# Side-chain changes in a minibinder against a Mut7-C RNase domain

An exposed tryptophan on a short strand marks this site on a Mut7-C RNase domain-containing protein from Mesoaciditogaceae. Lysines and arginines surround it. Nothing was tested at the bench, and all structures and binding outcomes are model predictions.

Target: MKRFLCDNTIGKLMKKLRLLGFDAQPFDEYRNNNDRILLTRSREKWQKWPGESFLIVSNNWRDQLKEVERRYSLIQEMRPFTRCVECNTLLADVKAEEVRDRIPERVFLTVKDFKICPNCKRIYWHGTHVENIMKNFEGVFDIDKFREFTKNF

Starting binder: NNPIGFSEDEAREMGDVAAKSDDFDVWADLFLDGVEYAEEQLKKAEGLTPEEREAMERQIEMMREVQNAPESQKREKFAELAQYLLDYVRRNQ

Predicted starting complex, target first:
Amino acid sequence: MKRFLCDNTIGKLMKKLRLLGFDAQPFDEYRNNNDRILLTRSREKWQKWPGESFLIVSNNWRDQLKEVERRYSLIQEMRPFTRCVECNTLLADVKAEEVRDRIPERVFLTVKDFKICPNCKRIYWHGTHVENIMKNFEGVFDIDKFREFTKNF
Amino acid sequence: NNPIGFSEDEAREMGDVAAKSDDFDVWADLFLDGVEYAEEQLKKAEGLTPEEREAMERQIEMMREVQNAPESQKREKFAELAQYLLDYVRRNQ
Repeated sequence: MKRFLCDNTIGKLMKKLRLLGFDAQPFDEYRNNNDRILLTRSREKWQKWPGESFLIVSNNWRDQLKEVERRYSLIQEMRPFTRCVECNTLLADVKAEEVRDRIPERVFLTVKDFKICPNCKRIYWHGTHVENIMKNFEGVFDIDKFREFTKNF
Repeated sequence: NNPIGFSEDEAREMGDVAAKSDDFDVWADLFLDGVEYAEEQLKKAEGLTPEEREAMERQIEMMREVQNAPESQKREKFAELAQYLLDYVRRNQ
């Protein structure tokens, strides 16, 4: 699975990559970490990066993600809602009873599978809001591939 | 025709998240990042009645109000958005 390094010019894109399950880490100028794919809007960083880098042109996250999809075929590897968008940590399974006091009652009664970030303890679940959030990715991926992906998701 | 693209269940869950979720900040941000998608849908939409266009514009406006609100107000404004969507869906079923 591809791993990314994102600078501050694309912070929202970084969180979207995490939402799709990709390991995406913030750029740290003081660390030499060239085994990741650098995504940046900075021509200087793009030119100077000793590993693989990709210059992002667009200024909104949907078009930025289209650029990355076109180059790296994210849809072939992506696993949405398997990684904490805030911590970049893989989510762990957790029983509904253990988190009941932290989720809406209707969600507790209707959703079977819950995930938790081991680092920040945020709770994730596959509710109707996830279906709505996935609509925001329409047009980012090839339409036939995305329909097939969401059918099984 | 439901041009805002939300079901009653979706709007209700948004309200539940606003009222009860300790993780509101993450869920709200993920939802509100859909404002660009909503704007694209409005731009491509054809054959909308004036009421339908106004509803889509109001949805986008409310999403941006939440995004721009001080952190202390975001939960309340998100709940207002959720209620607006729920009321719209119920009237137009």

The 93-residue minibinder met the target through its first two helices and adjoining loops, with binder V17 and W27 against that tryptophan, target W125. Each variant was compared with the parent, meaning the best design up to that point.

## E40M

Binder E40, in helix 2, formed a salt bridge with target R62. The variant ranked level with the parent and was not kept. Methionine lay against R62, suggesting that the charge at this position was dispensable.

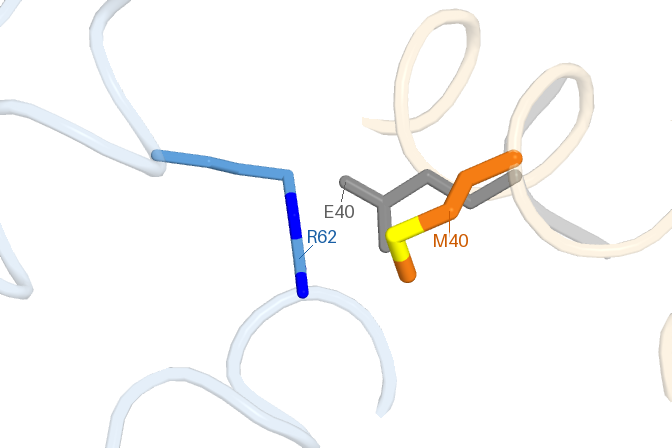
E40M beside target R62, with the old side chain gray, the new one orange and target residues blue. The close-ups each come from a single predicted structure, whose polar contacts are dashed; only those that persist from model to model count as bonds in the text.

## F31L+Y37Q

In helix 2, binder F31 touched target N132, while Y37 contacted target R62, K135 and N136 and hydrogen-bonded to E138. The modelled interface deteriorated. L31 shifted to target I133, and Q37 retained only a hydrogen bond to R62. Losing the broad aromatic surfaces probably mattered, though neither change was isolated.

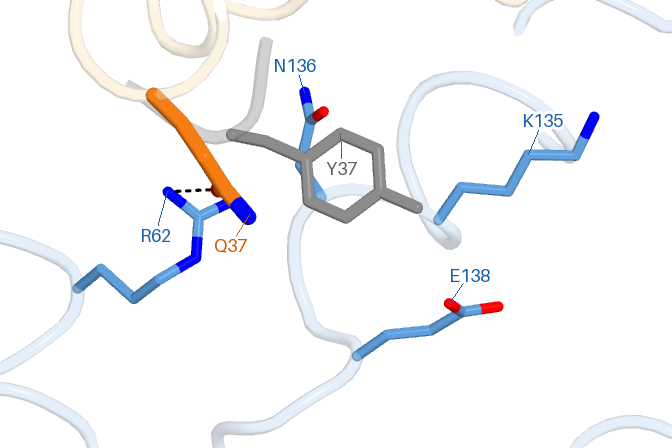
Y37Q with target R62, K135, N136 and E138.

## K20L+D25K

Binder K20, in the loop between the helices, rested on target P104, and D25 in helix 2 paired with target R122. The ranking was essentially unchanged, so the parent stayed. L20 touched P104 and W125, while K25 had no stable partner. Added nonpolar contact may have offset the lost salt bridge.

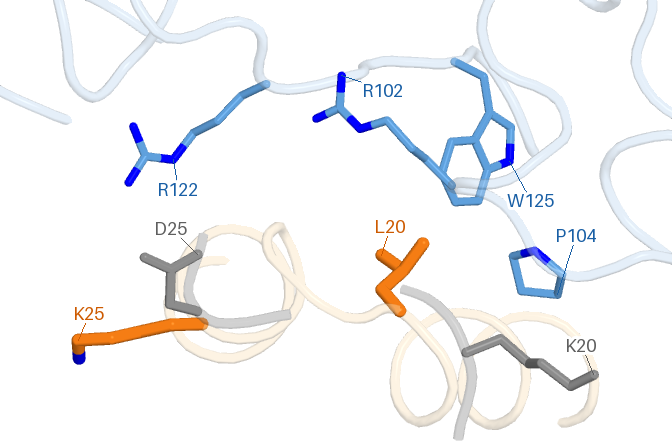
K20L and D25K with target R102, P104, R122 and W125.

## E10Q+D33A

Binder E10, in helix 1, touched target T128 and paired with K135. Binder D33, in helix 2, formed salt bridges with target K12 and K16 and a backbone hydrogen bond to W61. The variant was predicted to weaken binding. Q10 hydrogen-bonded to the T128 backbone, but A33 only grazed the target. Removing acids from beside these lysines was the likely cost.

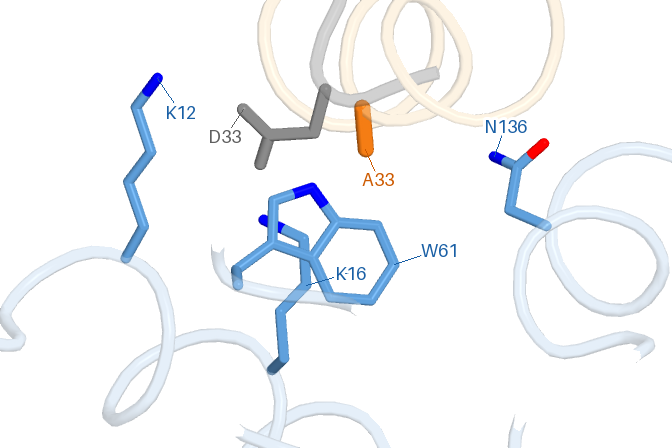
D33A with target K12, K16, W61 and N136.

## D16E+E36A

Binder D16, in helix 1, contacted target P104 and paired with R106, whereas E36 in helix 2 only brushed target W61 and R62. By the score, the variant was on a par with the parent, which was retained. E16 preserved the salt bridge and A36 remained peripheral, consistent with little net effect.

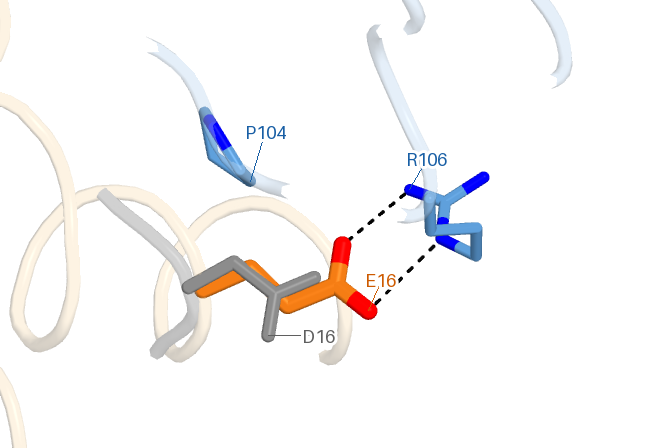
D16E with target P104 and R106.

## Y37T+E40D

Binder Y37 spanned target R62, K135, N136 and E138, and E40 paired with R62. This variant ranked lower. T37 made only a hydrogen bond to R62, and D40 lost steady contact, although binder E36 took over the salt bridge. Since E40M had been tolerated, loss of the tyrosine was the more plausible cause.

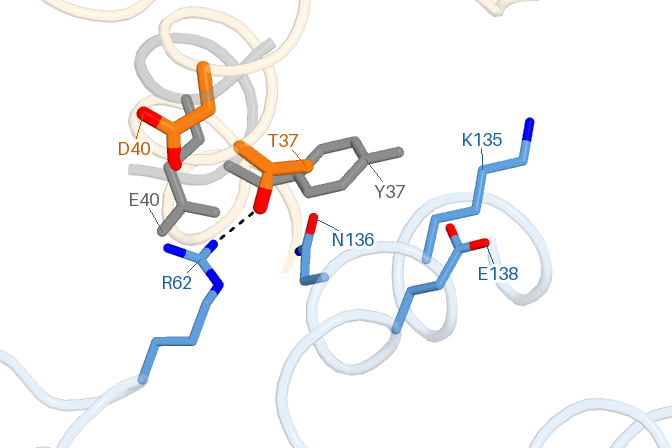
Y37T and E40D with target R62, K135, N136 and E138.

## A19E+D23S

Binder A19, in helix 1, had no steady target contact. Loop residue D23 paired with target R102, touched R122 and hydrogen-bonded to the I123 backbone. The modelled interface improved, and the variant became the parent.

S23 kept the backbone bond and R122 contact and added target Y124, while E19 had no stable partner. Binder K20 gained a hydrogen bond to the target D101 backbone, and both K20 and D22 settled against R102. The smaller serine may have let the loop seat better, though E19 could also have helped by adding negative charge near a basic surface.

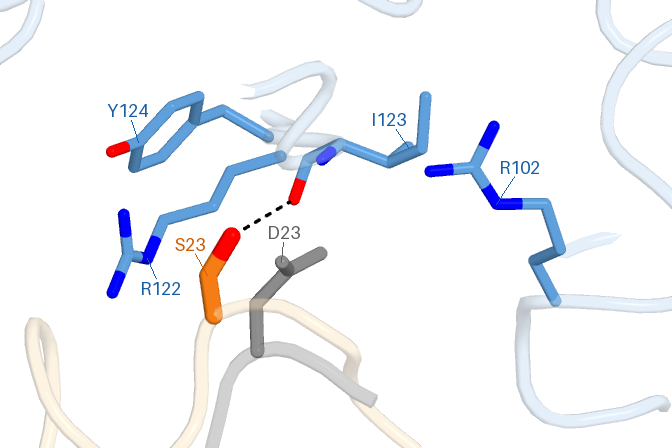
D23S with target R102, R122, I123 and Y124.

## D22E

Binder D22, in the same loop, lay against target R102 and formed a salt bridge with it. By the model, the variant was less likely to bind. E22 kept both interactions, so the local contacts did not explain the result. Farther away, a backbone hydrogen bond from binder L30 to target N136 disappeared.

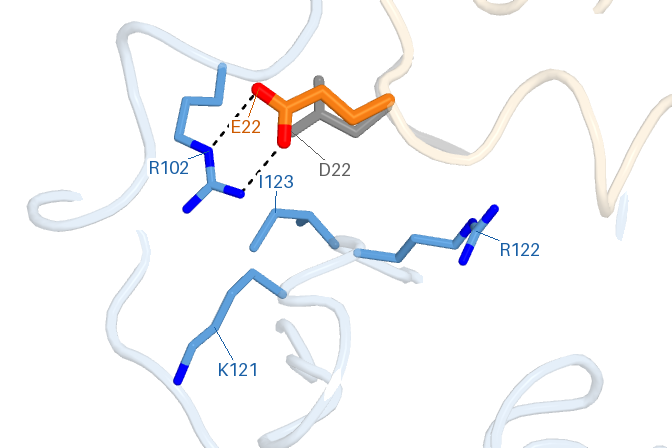
D22E with target R102, K121, R122 and I123.

## L30F+D33F

In helix 2, binder L30 contacted target K16, L19 and I133, and D33 paired with target K12 and K16. The variant was inferior by the score. F30 reached target L19, V85, Y124 and I133, and F33 lay on K16 and L19. The added hydrophobic surface apparently did not repay the lost salt bridges.

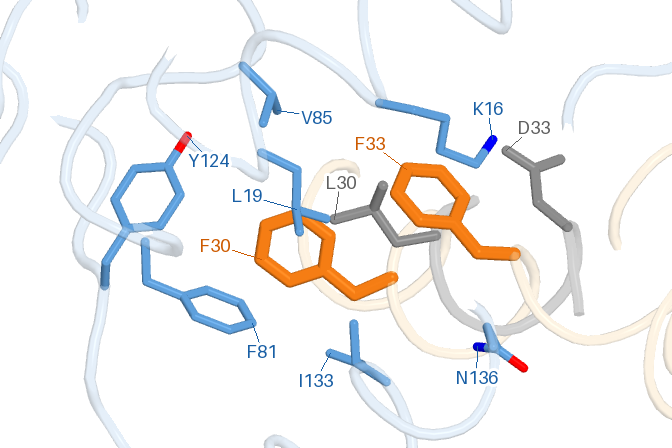
L30F and D33F with target K16, L19, F81, V85, Y124, I133 and N136.

## D25E+E36I

Binder D25 paired with target R122, while E36 had no steady contact. The variant ranked about the same and was set aside. E25 lost the salt bridge, I36 touched target R62, and binder E40 regained a pairing with R62 that had lapsed with A19E+D23S. These gains and losses may have cancelled.

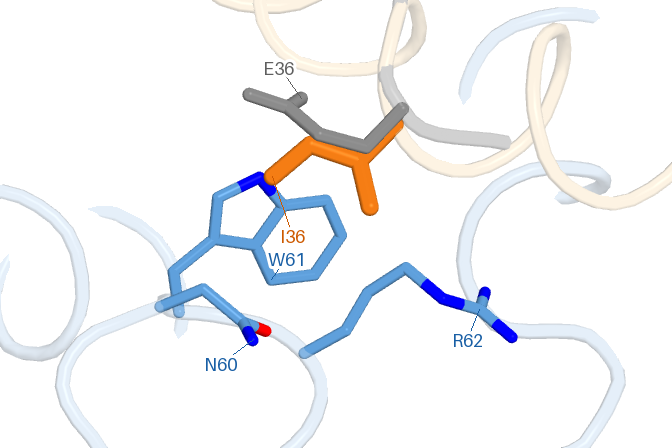
E36I with target N60, W61 and R62.

## D16N+D22M

Binder D16 and D22 formed salt bridges with target R106 and R102, respectively. Weaker binding was predicted. N16 hydrogen-bonded to R106 and touched target V107, while M22 lay against R102 and K121. Neutral contacts seemed a poor substitute for these charge pairs, even though binder E19 picked up R106.

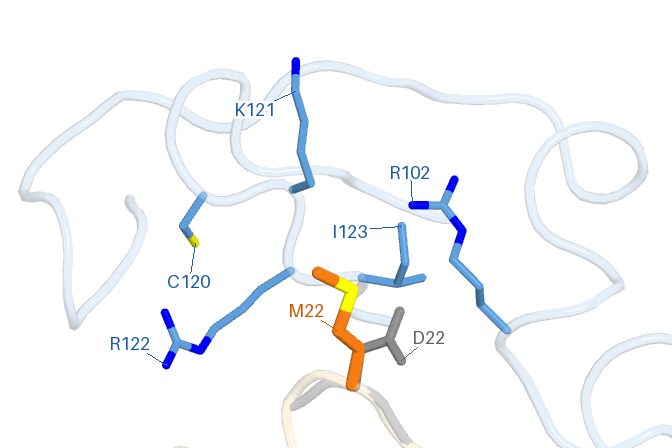
D22M with target R102, C120, K121, R122 and I123.

## E13M

Binder E13, in helix 1, hydrogen-bonded to target W125, T128 and H129 and touched G127. The change was predicted to strengthen binding and was carried forward. M13 gave up those bonds and rested on the rings of W125 and H129, while binder E19 gained contact with target P104. A flexible nonpolar chain probably suited this aromatic patch better than a carboxylate, which is costly to strip of water.

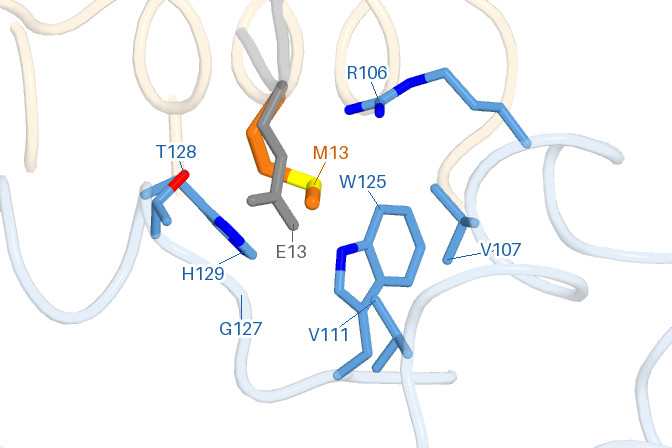
E13M with target R106, V107, V111, W125, G127, T128 and H129.

## E10V+M13E

Binder E10 touched target T128 and paired with K135, and M13 covered target W125 and H129. The variant ranked below the parent. E13 recovered its hydrogen bonds, and V10 contacted T128 and N132 without a salt bridge. This agreed with a preference for methionine at position 13, though E10V may have shared the cost.

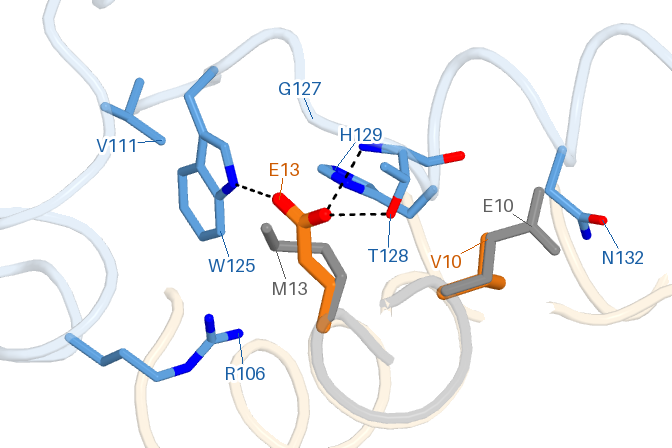
E10V and M13E with target R106, V111, W125, G127, T128, H129 and N132.

## D16E

In this parent, binder D16 paired with target R106 and touched V107. The modelled interface deteriorated with the change. E16 kept the salt bridge and touched target P104, but binder E19 lost P104 and S21 lost target W125. The longer chain may have disturbed neighbouring contacts. Its earlier tolerance alongside E36A suggested that the effect depended on context.

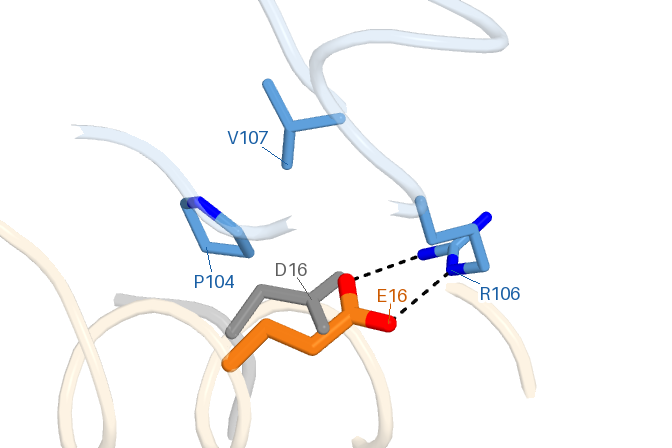
D16E with target P104, R106 and V107.

## D25M+L30T

Binder D25 paired with target R122, and L30 contacted target K16, L19 and I133. The model judged the variant less likely to bind. M25 had no stable partner, and T30 retained only I133. Other variants had lost the D25 salt bridge without a net penalty, so the shorter, more polar threonine was the likelier cause.

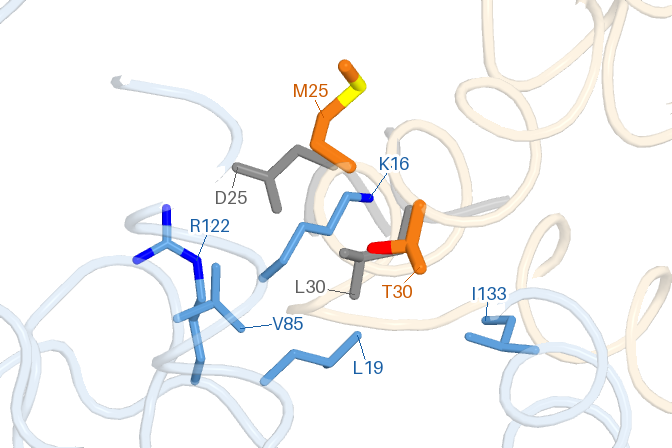
D25M and L30T with target K16, L19, V85, R122 and I133.

## D9S+G34E

Binder D9, in helix 1, hydrogen-bonded through its backbone to target T128, and G34 in helix 2 only skimmed target N136. The variant was superior by the score and replaced the parent.

S9 added a side-chain hydrogen bond to T128. E34 formed a salt bridge with target R62 and a hydrogen bond to N136, and binder G5 and E10 gained bonds to target N132. Both changes plausibly contributed, and replacing glycine may also have steadied the helix.

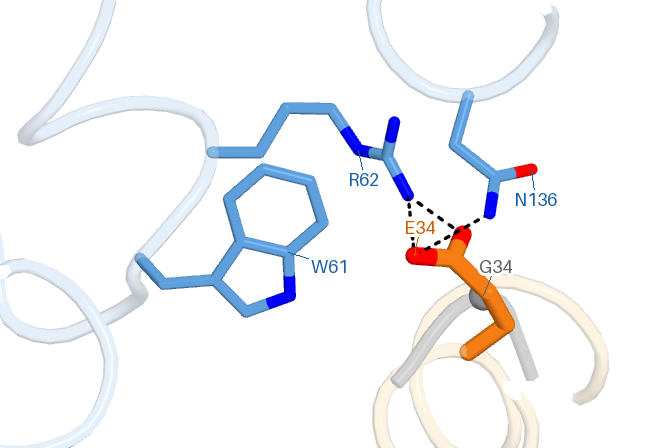
G34E with target W61, R62 and N136.

## The resulting design

The best design carried D9S+E13M+A19E+D23S+G34E. It ranked far higher than the start, and its interface was predicted with confidence.

Final binder: NNPIGFSESEARMMGDVAEKSDSFDVWADLFLDEVEYAEEQLKKAEGLTPEEREAMERQIEMMREVQNAPESQKREKFAELAQYLLDYVRRNQ

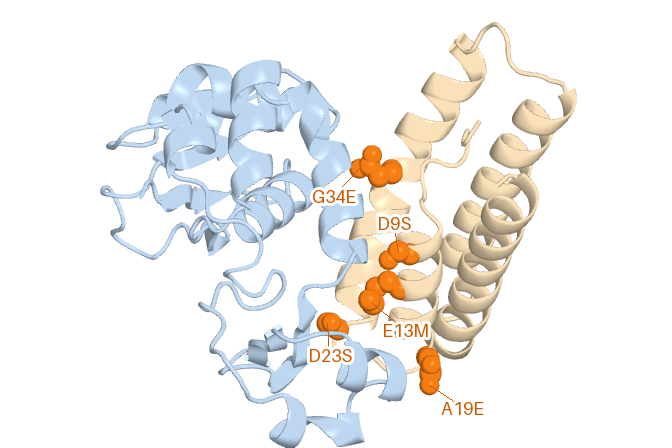
The final complex, with the target pale blue, the binder pale orange and side chains that differ from the start as orange spheres.

## What the predictions favored

The predictions favored a nonpolar centre. Binder M13 and V17 covered target W125 and H129, and L30 lay against target K16 and L19. Binder W27, never varied, contacted target F81, Y124, H129, V130 and I133. Methionine over glutamate at position 13 was the one gain traced to a single change.

Around this centre, the model favored acids facing basic residues: binder E10 at target K135, D16 at R106, D22 at R102, D33 at K12 and K16, and E34 at R62. Small hydroxyl side chains at binder positions 9 and 23 accompanied improvements, as did E19, though each arrived with a second change. Binder positions 25, 36 and 40 appeared more permissive.

The predictions argued against lengthening the aspartates at binder positions 16 and 22, even with the salt bridges intact. With less certainty, because the changes came in pairs, they also disfavored neutralizing D33, shrinking Y37, or replacing L30 with threonine or phenylalanine.